# A nanobody against the anti-sigma F factor antagonist

The starting design is a single-domain antibody (VHH) set against a largely helical face of the anti-sigma F factor antagonist. All structures and outcomes here are computed predictions, untested by experiment.

Target: MKIEFQKKSSALIVKIQGEIDHHCAAIIREKIEKEYQKSDTKNLVFDFEFVTFMDSSGIGMVIGRYKNVLAYGGKTAVVNANEKVSKIFQMAGMQKIIPQYQSVAEALQQMGGVKNAV

Starting binder: QVQLQESGGGLVQPGGSLTLSCAASGYTDDLFSMGWFRQAPGKENEGVAAILTFTDITTYADSVKGRFTISRDNAKDTVYLRMNSLKPEDTAIYYCASNVFLGSLSSNAAYWGQGTQVTVSS

Residues are numbered sequentially along each chain, not by an antibody scheme. In CDR1, the binder's Phe32 rests among the target's Ser56, Ile59, Ile63, Ala92 and Met94, while the backbone of binder residues 29 and 31 hydrogen-bonds to the target's Lys67. CDR2 lays Phe54 against the target's Ile63, Tyr66, Lys67 and Ile97. CDR3 places Phe101 beside the target's Ile88 and pairs its backbone with that of the target's Met91.

## 1. D29H and N108E

The D29H/N108E mutant looks like an improvement in predicted binding. In CDR1, Asp29 offers only a backbone hydrogen bond to the target's Lys67. His29 keeps it, lies against the target's Gly64 and Lys67, and hydrogen-bonds to Asn68 and the Gly64 backbone, plausibly because imidazole combines a flat face with polar edges. The binder's Asp30 gains a salt bridge to the target's Arg65, while position 108 still just grazes its Ser56. This becomes the working design.

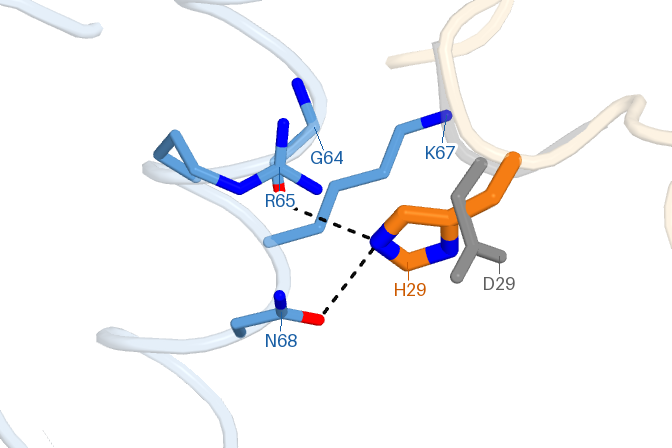
D29H near the target's Gly64, Arg65, Lys67 and Asn68, with the old side chain gray, the new one orange and target residues blue. The close-ups each come from a single predicted structure, whose polar contacts are dashed; the discussion ignores those that don't recur across predictions.

## 2. G103A and S104N

With G103A and S104N, the binder is predicted to outperform the working design. In CDR3, Gly103 has slipped to marginal contact with the target's Met91; Ala103 restores the backbone hydrogen bond and adds nonpolar contact. Its methyl group may also steady the loop. Asn104, like serine, only brushes Met91, while the binder's Thr53 gains a hydrogen bond to the target's Lys67. Both substitutions are kept.

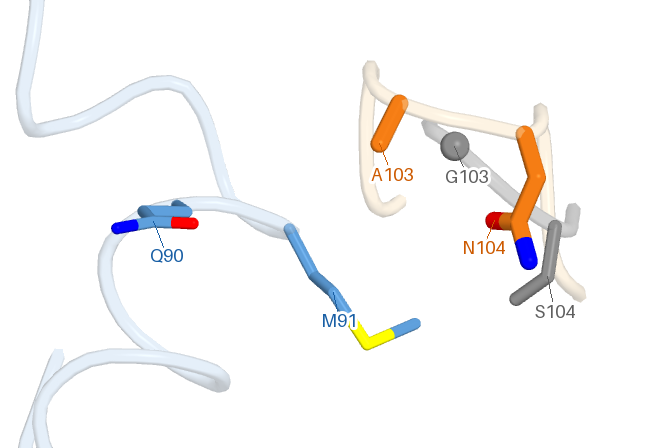
G103A and S104N beside the target's Gln90 and Met91.

## 3. T55V and L102W

Provided T55V and L102W are present, the binder's hold is expected to loosen. Trp102 touches the target's Ala92 but lacks leucine's backbone bond to Met91. In CDR2, Val55 gives up threonine's close contact with the target's Ile97, and Thr53 loses its hydrogen bond. New nonpolar contacts apparently fail to compensate, and the pair is dropped.

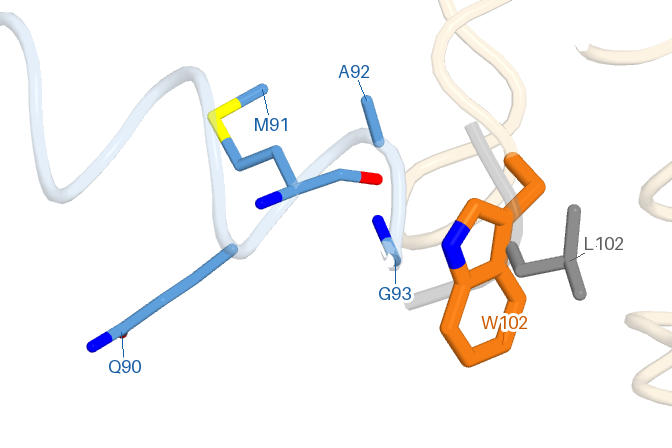
L102W beside target residues Gln90 through Gly93.

## 4. L31P and L102I

One would expect the L31P/L102I mutant to bind much more weakly than the working design. Ile102 preserves the backbone bond to the target's Met91, but Pro31 loses leucine's bond to its Lys67. The pose shifts, and the binder's His29 leaves the target's Gly64. Proline, which restricts the backbone and has no amide hydrogen, may distort CDR1. Neither substitution is kept.

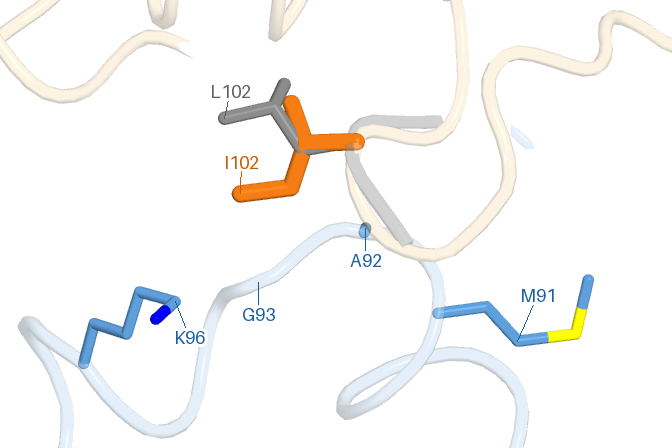
L102I near the target's Met91, Ala92, Gly93 and Lys96.

## 5. F101M and S107V

The F101M/S107V change seems to help predicted binding. Met101 retains phenylalanine's contacts with the target's Ile88, Met91 and Ala92 and also reaches Ser56. The binder's Phe32, Leu52 and Phe54 gain contact with the target's Met94, suggesting that flexible methionine lets the interface settle. Position 107 stays clear of the target, though an indirect contribution is possible. Both substitutions join the working design.

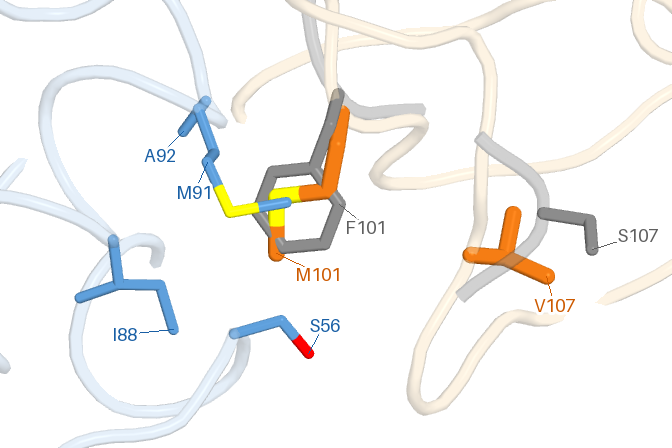
F101M and S107V, with the target's Ser56, Ile88, Met91 and Ala92.

## 6. Y27W and D30S

Within the binder, Y27W and D30S sharply decrease predicted affinity. Trp27 meets the target's Arg29 as tyrosine does. Ser30, however, cannot replace aspartate's salt bridge to the target's Arg65 and scarcely reaches Gly60. The binder's His29 loses contacts too, so the acid may help anchor CDR1. The pair is set aside.

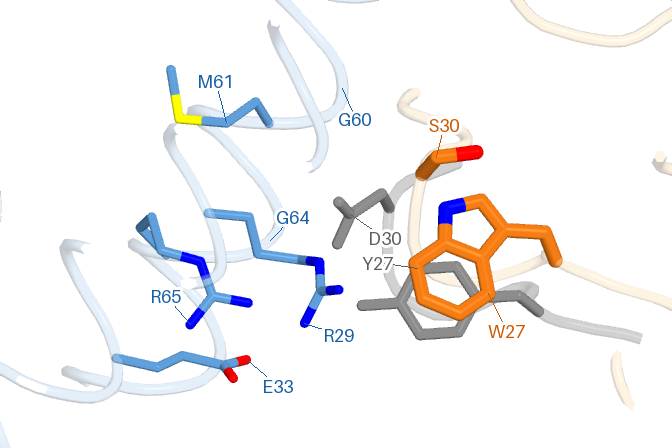
D30S and Y27W, with the target's Arg29, Gly60 and Arg65.

## 7. H29F and M101F

The H29F/M101F mutant looks like a long step backward in the prediction. Phe29 still covers the target's Gly64 and Lys67, but its nonpolar ring forfeits histidine's hydrogen bonds to Asn68 and the Gly64 backbone. The binder's Asp30 also loses its salt bridge. Phe101 touches the same residues as methionine, although the binder's Phe32 and Leu52 leave the target's Met94. His29 and Met101 stay.

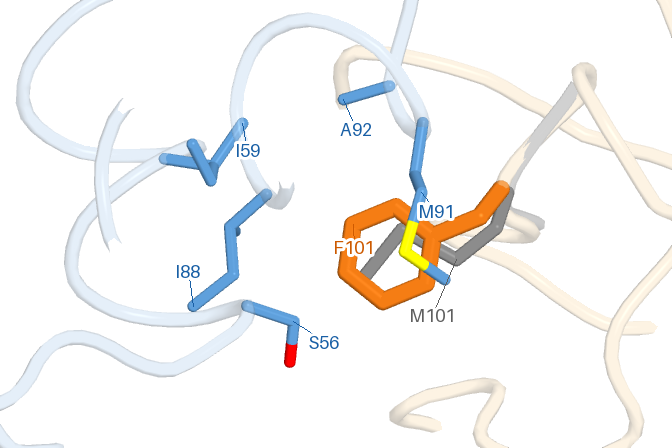
M101F among the target's Ser56, Ile59, Ile88, Met91 and Ala92.

## 8. F54M and E108Y

With F54M and E108Y, the modelled binder falls far short of the working design. Met54 keeps the target's Ile63, Tyr66 and Lys67 but loses Met94 and Ile97, perhaps for want of a broad ring. Glu108 by now hydrogen-bonds to the backbone of the target's Ser56, whereas Tyr108 makes no lasting contact. Either loss could matter, and both substitutions are discarded.

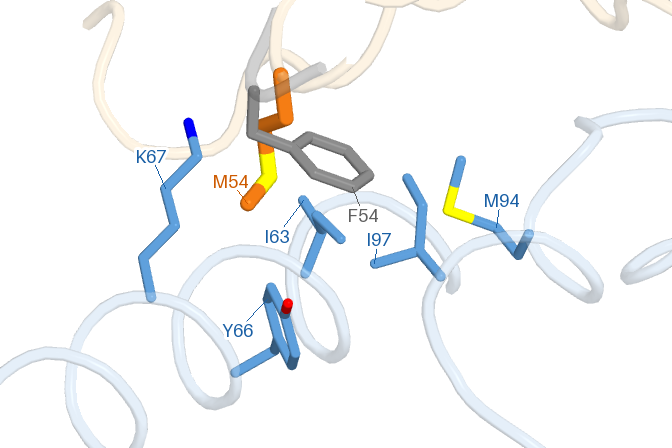
F54M beside the target's Ile63, Tyr66, Lys67, Met94 and Ile97.

## 9. F32G and L52I

Given F32G and L52I, the binder's hold is expected to loosen greatly. No reliable pose emerges. Glycine removes the ring that covers the target's Ile59, Ile63, Ala92 and Met94, probably a greater disturbance than exchanging Leu52, also against Met94, for its isomer. The working design stands.

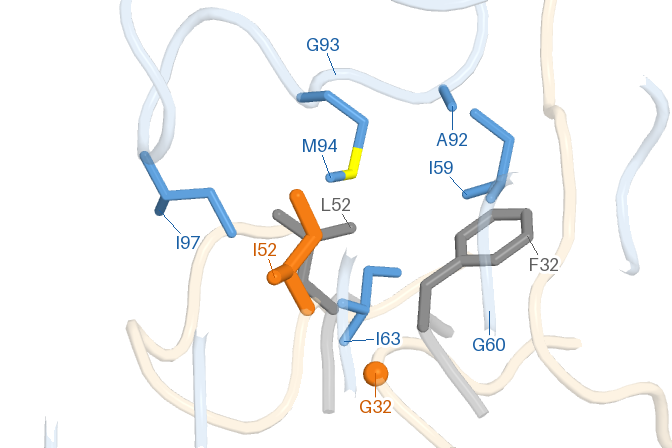
F32G and L52I, with the target's Ile59, Ile63, Ala92, Met94 and Ile97.

## 10. L31Y and N104R

One would expect the L31Y/N104R mutant to bind far less tightly. Tyr31 keeps the backbone bond to the target's Lys67, Arg104 loses only a glancing contact with its Met91, and the binder's Glu108 loses its hydrogen bond. These modest changes do not explain so large a decline. The pair is dropped.

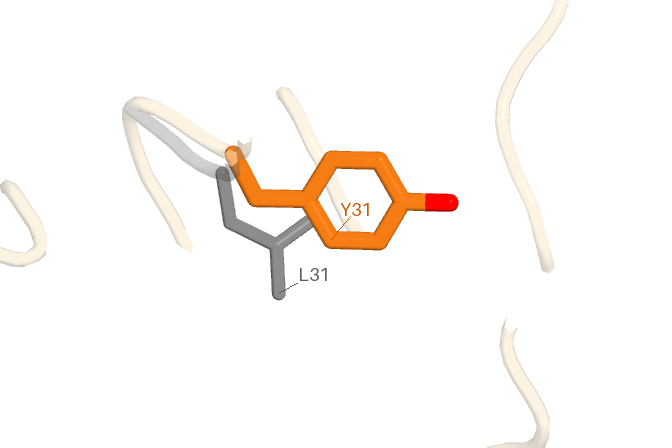
L31Y, with no target residue close enough to be drawn.

## 11. Y27S and A103L

The Y27S/A103L change seems to hurt predicted binding. Leu103 keeps alanine's interactions with the target's Met91 and extends to Gln90. Ser27, though, loses tyrosine's contact with the target's Arg29, and the binder's His29 moves toward that arginine and away from Gly64. Disruption of CDR1 may outweigh the added contact in CDR3. Neither substitution is retained.

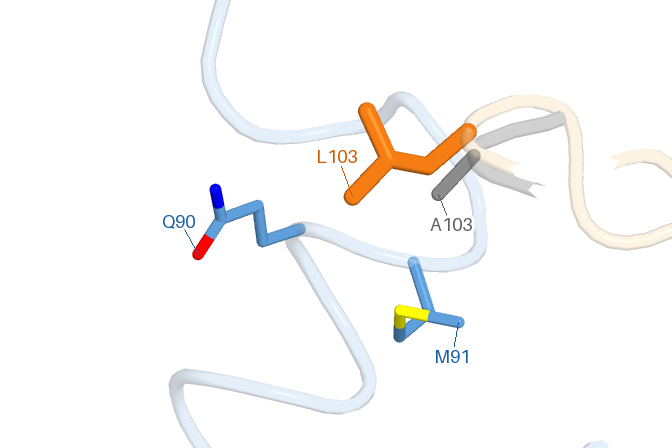
A103L beside the target's Gln90 and Met91.

## 12. D30R and L31Y

Within the binder, D30R and L31Y greatly reduce computed affinity. The complex has no dependable pose. Arg30 puts a positive charge where aspartate pairs with the target's Arg65, so repulsion is a reasonable inference, especially as L31Y retains a pose in mutant 10. Both are discarded.

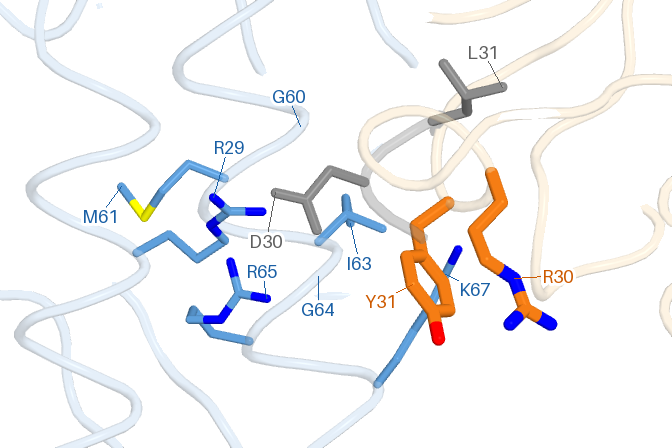
D30R and L31Y, overlaid on the earlier design's pose, with the target's Arg29, Arg65 and Lys67.

## 13. D30R and L52N

The D30R/L52N mutant looks like a major setback in predicted binding. Again the pose is unresolved. Alongside the charge reversal, Asn52 puts a polar amide where leucine meets the target's Met94. The recurrence points toward Arg30 without isolating it, and the working design is unchanged.

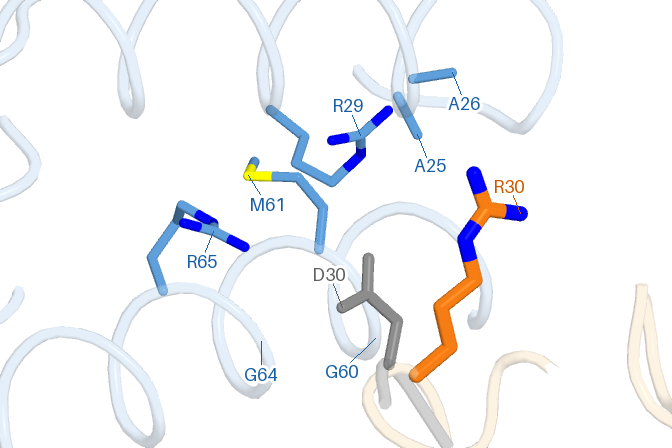
D30R, with the target's Arg29, Gly60, Met61 and Arg65.

## 14. S106T and A109L

With S106T and A109L, the binder is predicted to surpass the working design. In CDR3, Ala109 only skims the target's Ser56, whereas the longer Leu109 reaches its His22, probably shielding part of that ring from water. Thr106, like serine, makes no sustained target contact. Both substitutions are carried forward.

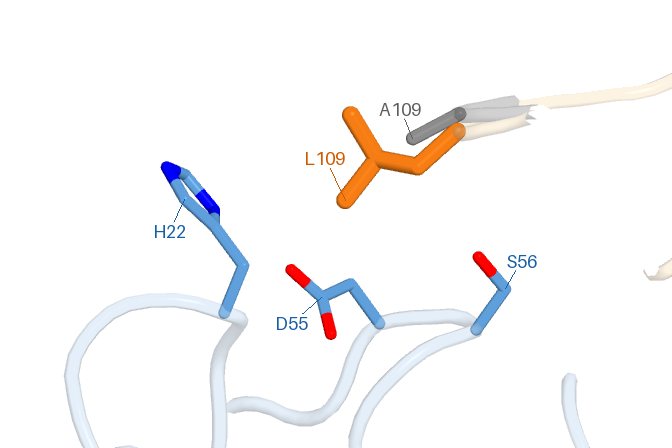
A109L near the target's His22, Asp55 and Ser56.

## 15. L52D and L109P

Provided L52D and L109P are present, the predicted hold slackens markedly. Asp52 nearly loses leucine's contacts with the target's Met94 and Ile97, a greasy surface ill suited to a carboxylate. Pro109 trades the target's His22 for contact with Asp55 and a backbone hydrogen bond to Ser56, and the binder's Thr53 loses its hydrogen bond. Both leucines stay.

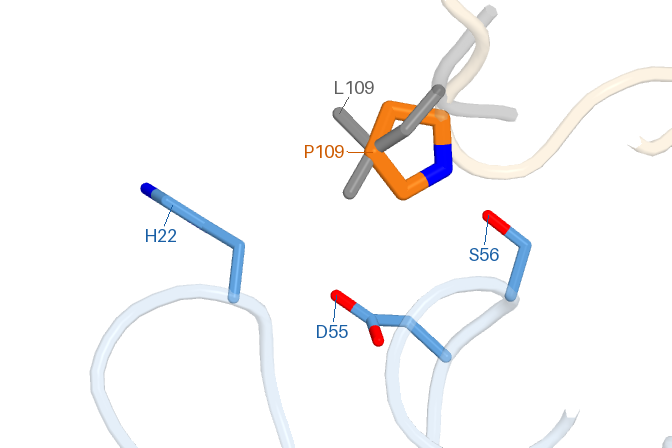
L109P near the target's His22, Asp55 and Ser56.

## 16. F32R and A103T

One would expect the F32R/A103T mutant to bind much more weakly. No trustworthy pose is found. Arg32 would bring a charge into the nonpolar patch around the target's Ile59 and Ile63, a likely cause, although branched Thr103 could also disturb the pairing with its Met91. The pair is dropped.

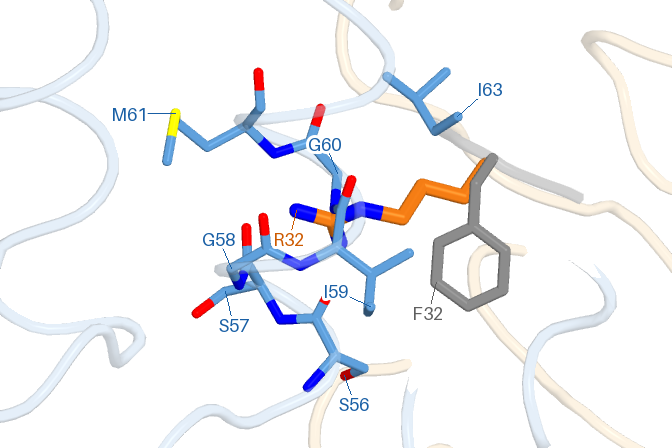
F32R, overlaid on the earlier design's pose, with the target's Ser56, Ile59, Gly60 and Ile63.

## 17. F32T and F54Y

The F32T/F54Y change seems to hurt predicted binding severely. Thr32 retains the target's Ile59 and Ile63 but loses Ser56, Ala92 and Met94, presumably being too short to span the patch. Tyr54 keeps the target's Lys67 and reaches Leu70 while abandoning Ile63, Tyr66 and Ile97. Both phenylalanines remain.

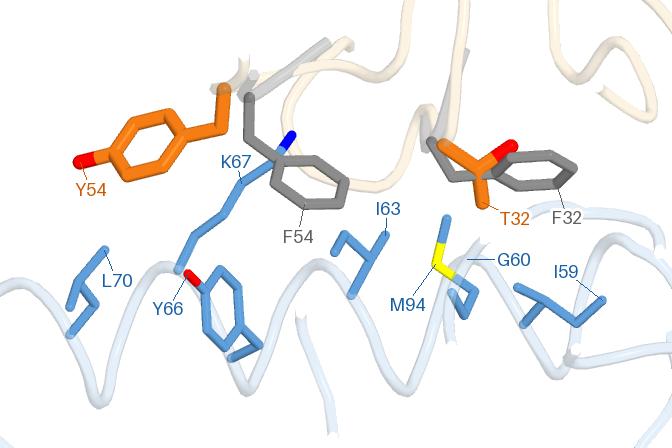
F32T and F54Y, with the target's Ile59, Ile63, Tyr66, Lys67 and Leu70.

## 18. L102K and L109V

Within the binder, L102K and L109V steeply lower predicted affinity. The pose is too uncertain to reveal why. Lys102 adds charge where the backbone pairs with the target's Met91, and Val109 may be too short to reach its His22. Neither is adopted.

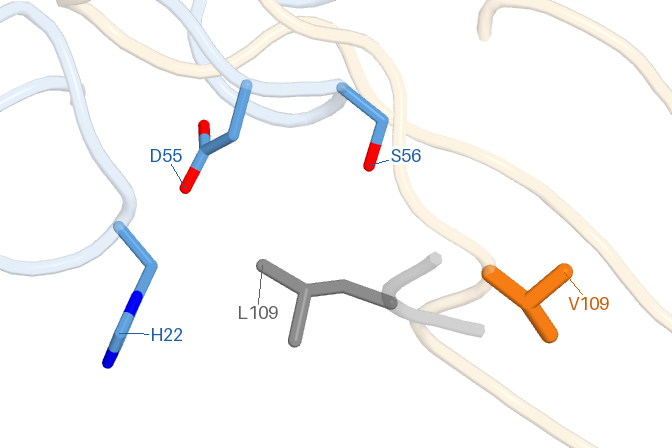
L109V, overlaid on the earlier design's pose, with the target's His22, Asp55 and Ser56.

## 19. Y27W and L31E

The Y27W/L31E mutant looks far worse in the prediction. Trp27 here loses the target's Arg29, and Glu31 only grazes its Ile63 and Lys67, forming no salt bridge and losing leucine's backbone bond. The binder's His29 also loses contacts, suggesting that Leu31 helps shape CDR1. The pair is set aside.

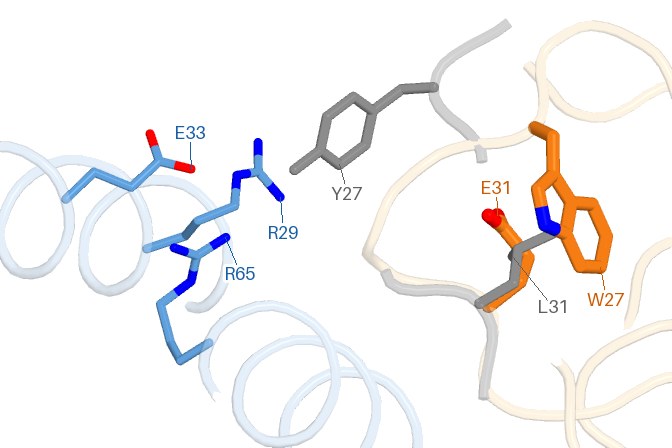
L31E and Y27W, with the target's Arg29, Glu33 and Arg65.

## The final design

Mutant 14 is the best overall, carrying D29H, F101M, G103A, S104N, S106T, S107V, N108E and A109L. It is predicted to bind far better than the start, with a confidently modelled interface.

Final binder: QVQLQESGGGLVQPGGSLTLSCAASGYTHDLFSMGWFRQAPGKENEGVAAILTFTDITTYADSVKGRFTISRDNAKDTVYLRMNSLKPEDTAIYYCASNVMLANLTVELAYWGQGTQVTVSS

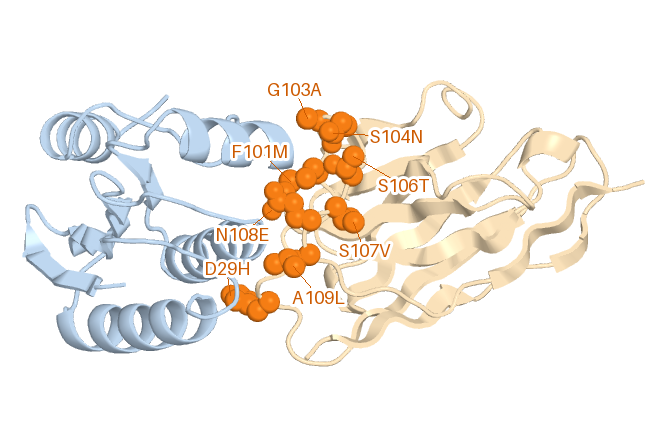
The final complex, with the target pale blue, the binder pale orange and side chains that differ from the start as orange spheres.

## What the target wants

Because the substitutions come in pairs, individual preferences remain inferences. The predictions favor covering the target's nonpolar patch of Ile59, Ile63, Ala92, Met94 and Ile97 with phenylalanines at binder positions 32 and 54 and leucine at 52. In CDR3, they favor flexible Met101 against the target's Ile88, Leu102 and a small Ala103 pairing with its Met91 backbone, Glu108 at its Ser56 and Leu109 reaching its His22.

Along the polar rim, they favor a hydrogen-bonding ring at binder position 29 and an acid at 30, which finally bridges the target's Arg29 and Arg65. Tyr27 and Leu31 are best preserved, as is Thr53's bond to the target's Lys67. The predictions disfavor small or charged residues on the nonpolar patch, positive charge facing the arginines, and changes that disrupt the backbone bonds to the target's Lys67 and Met91.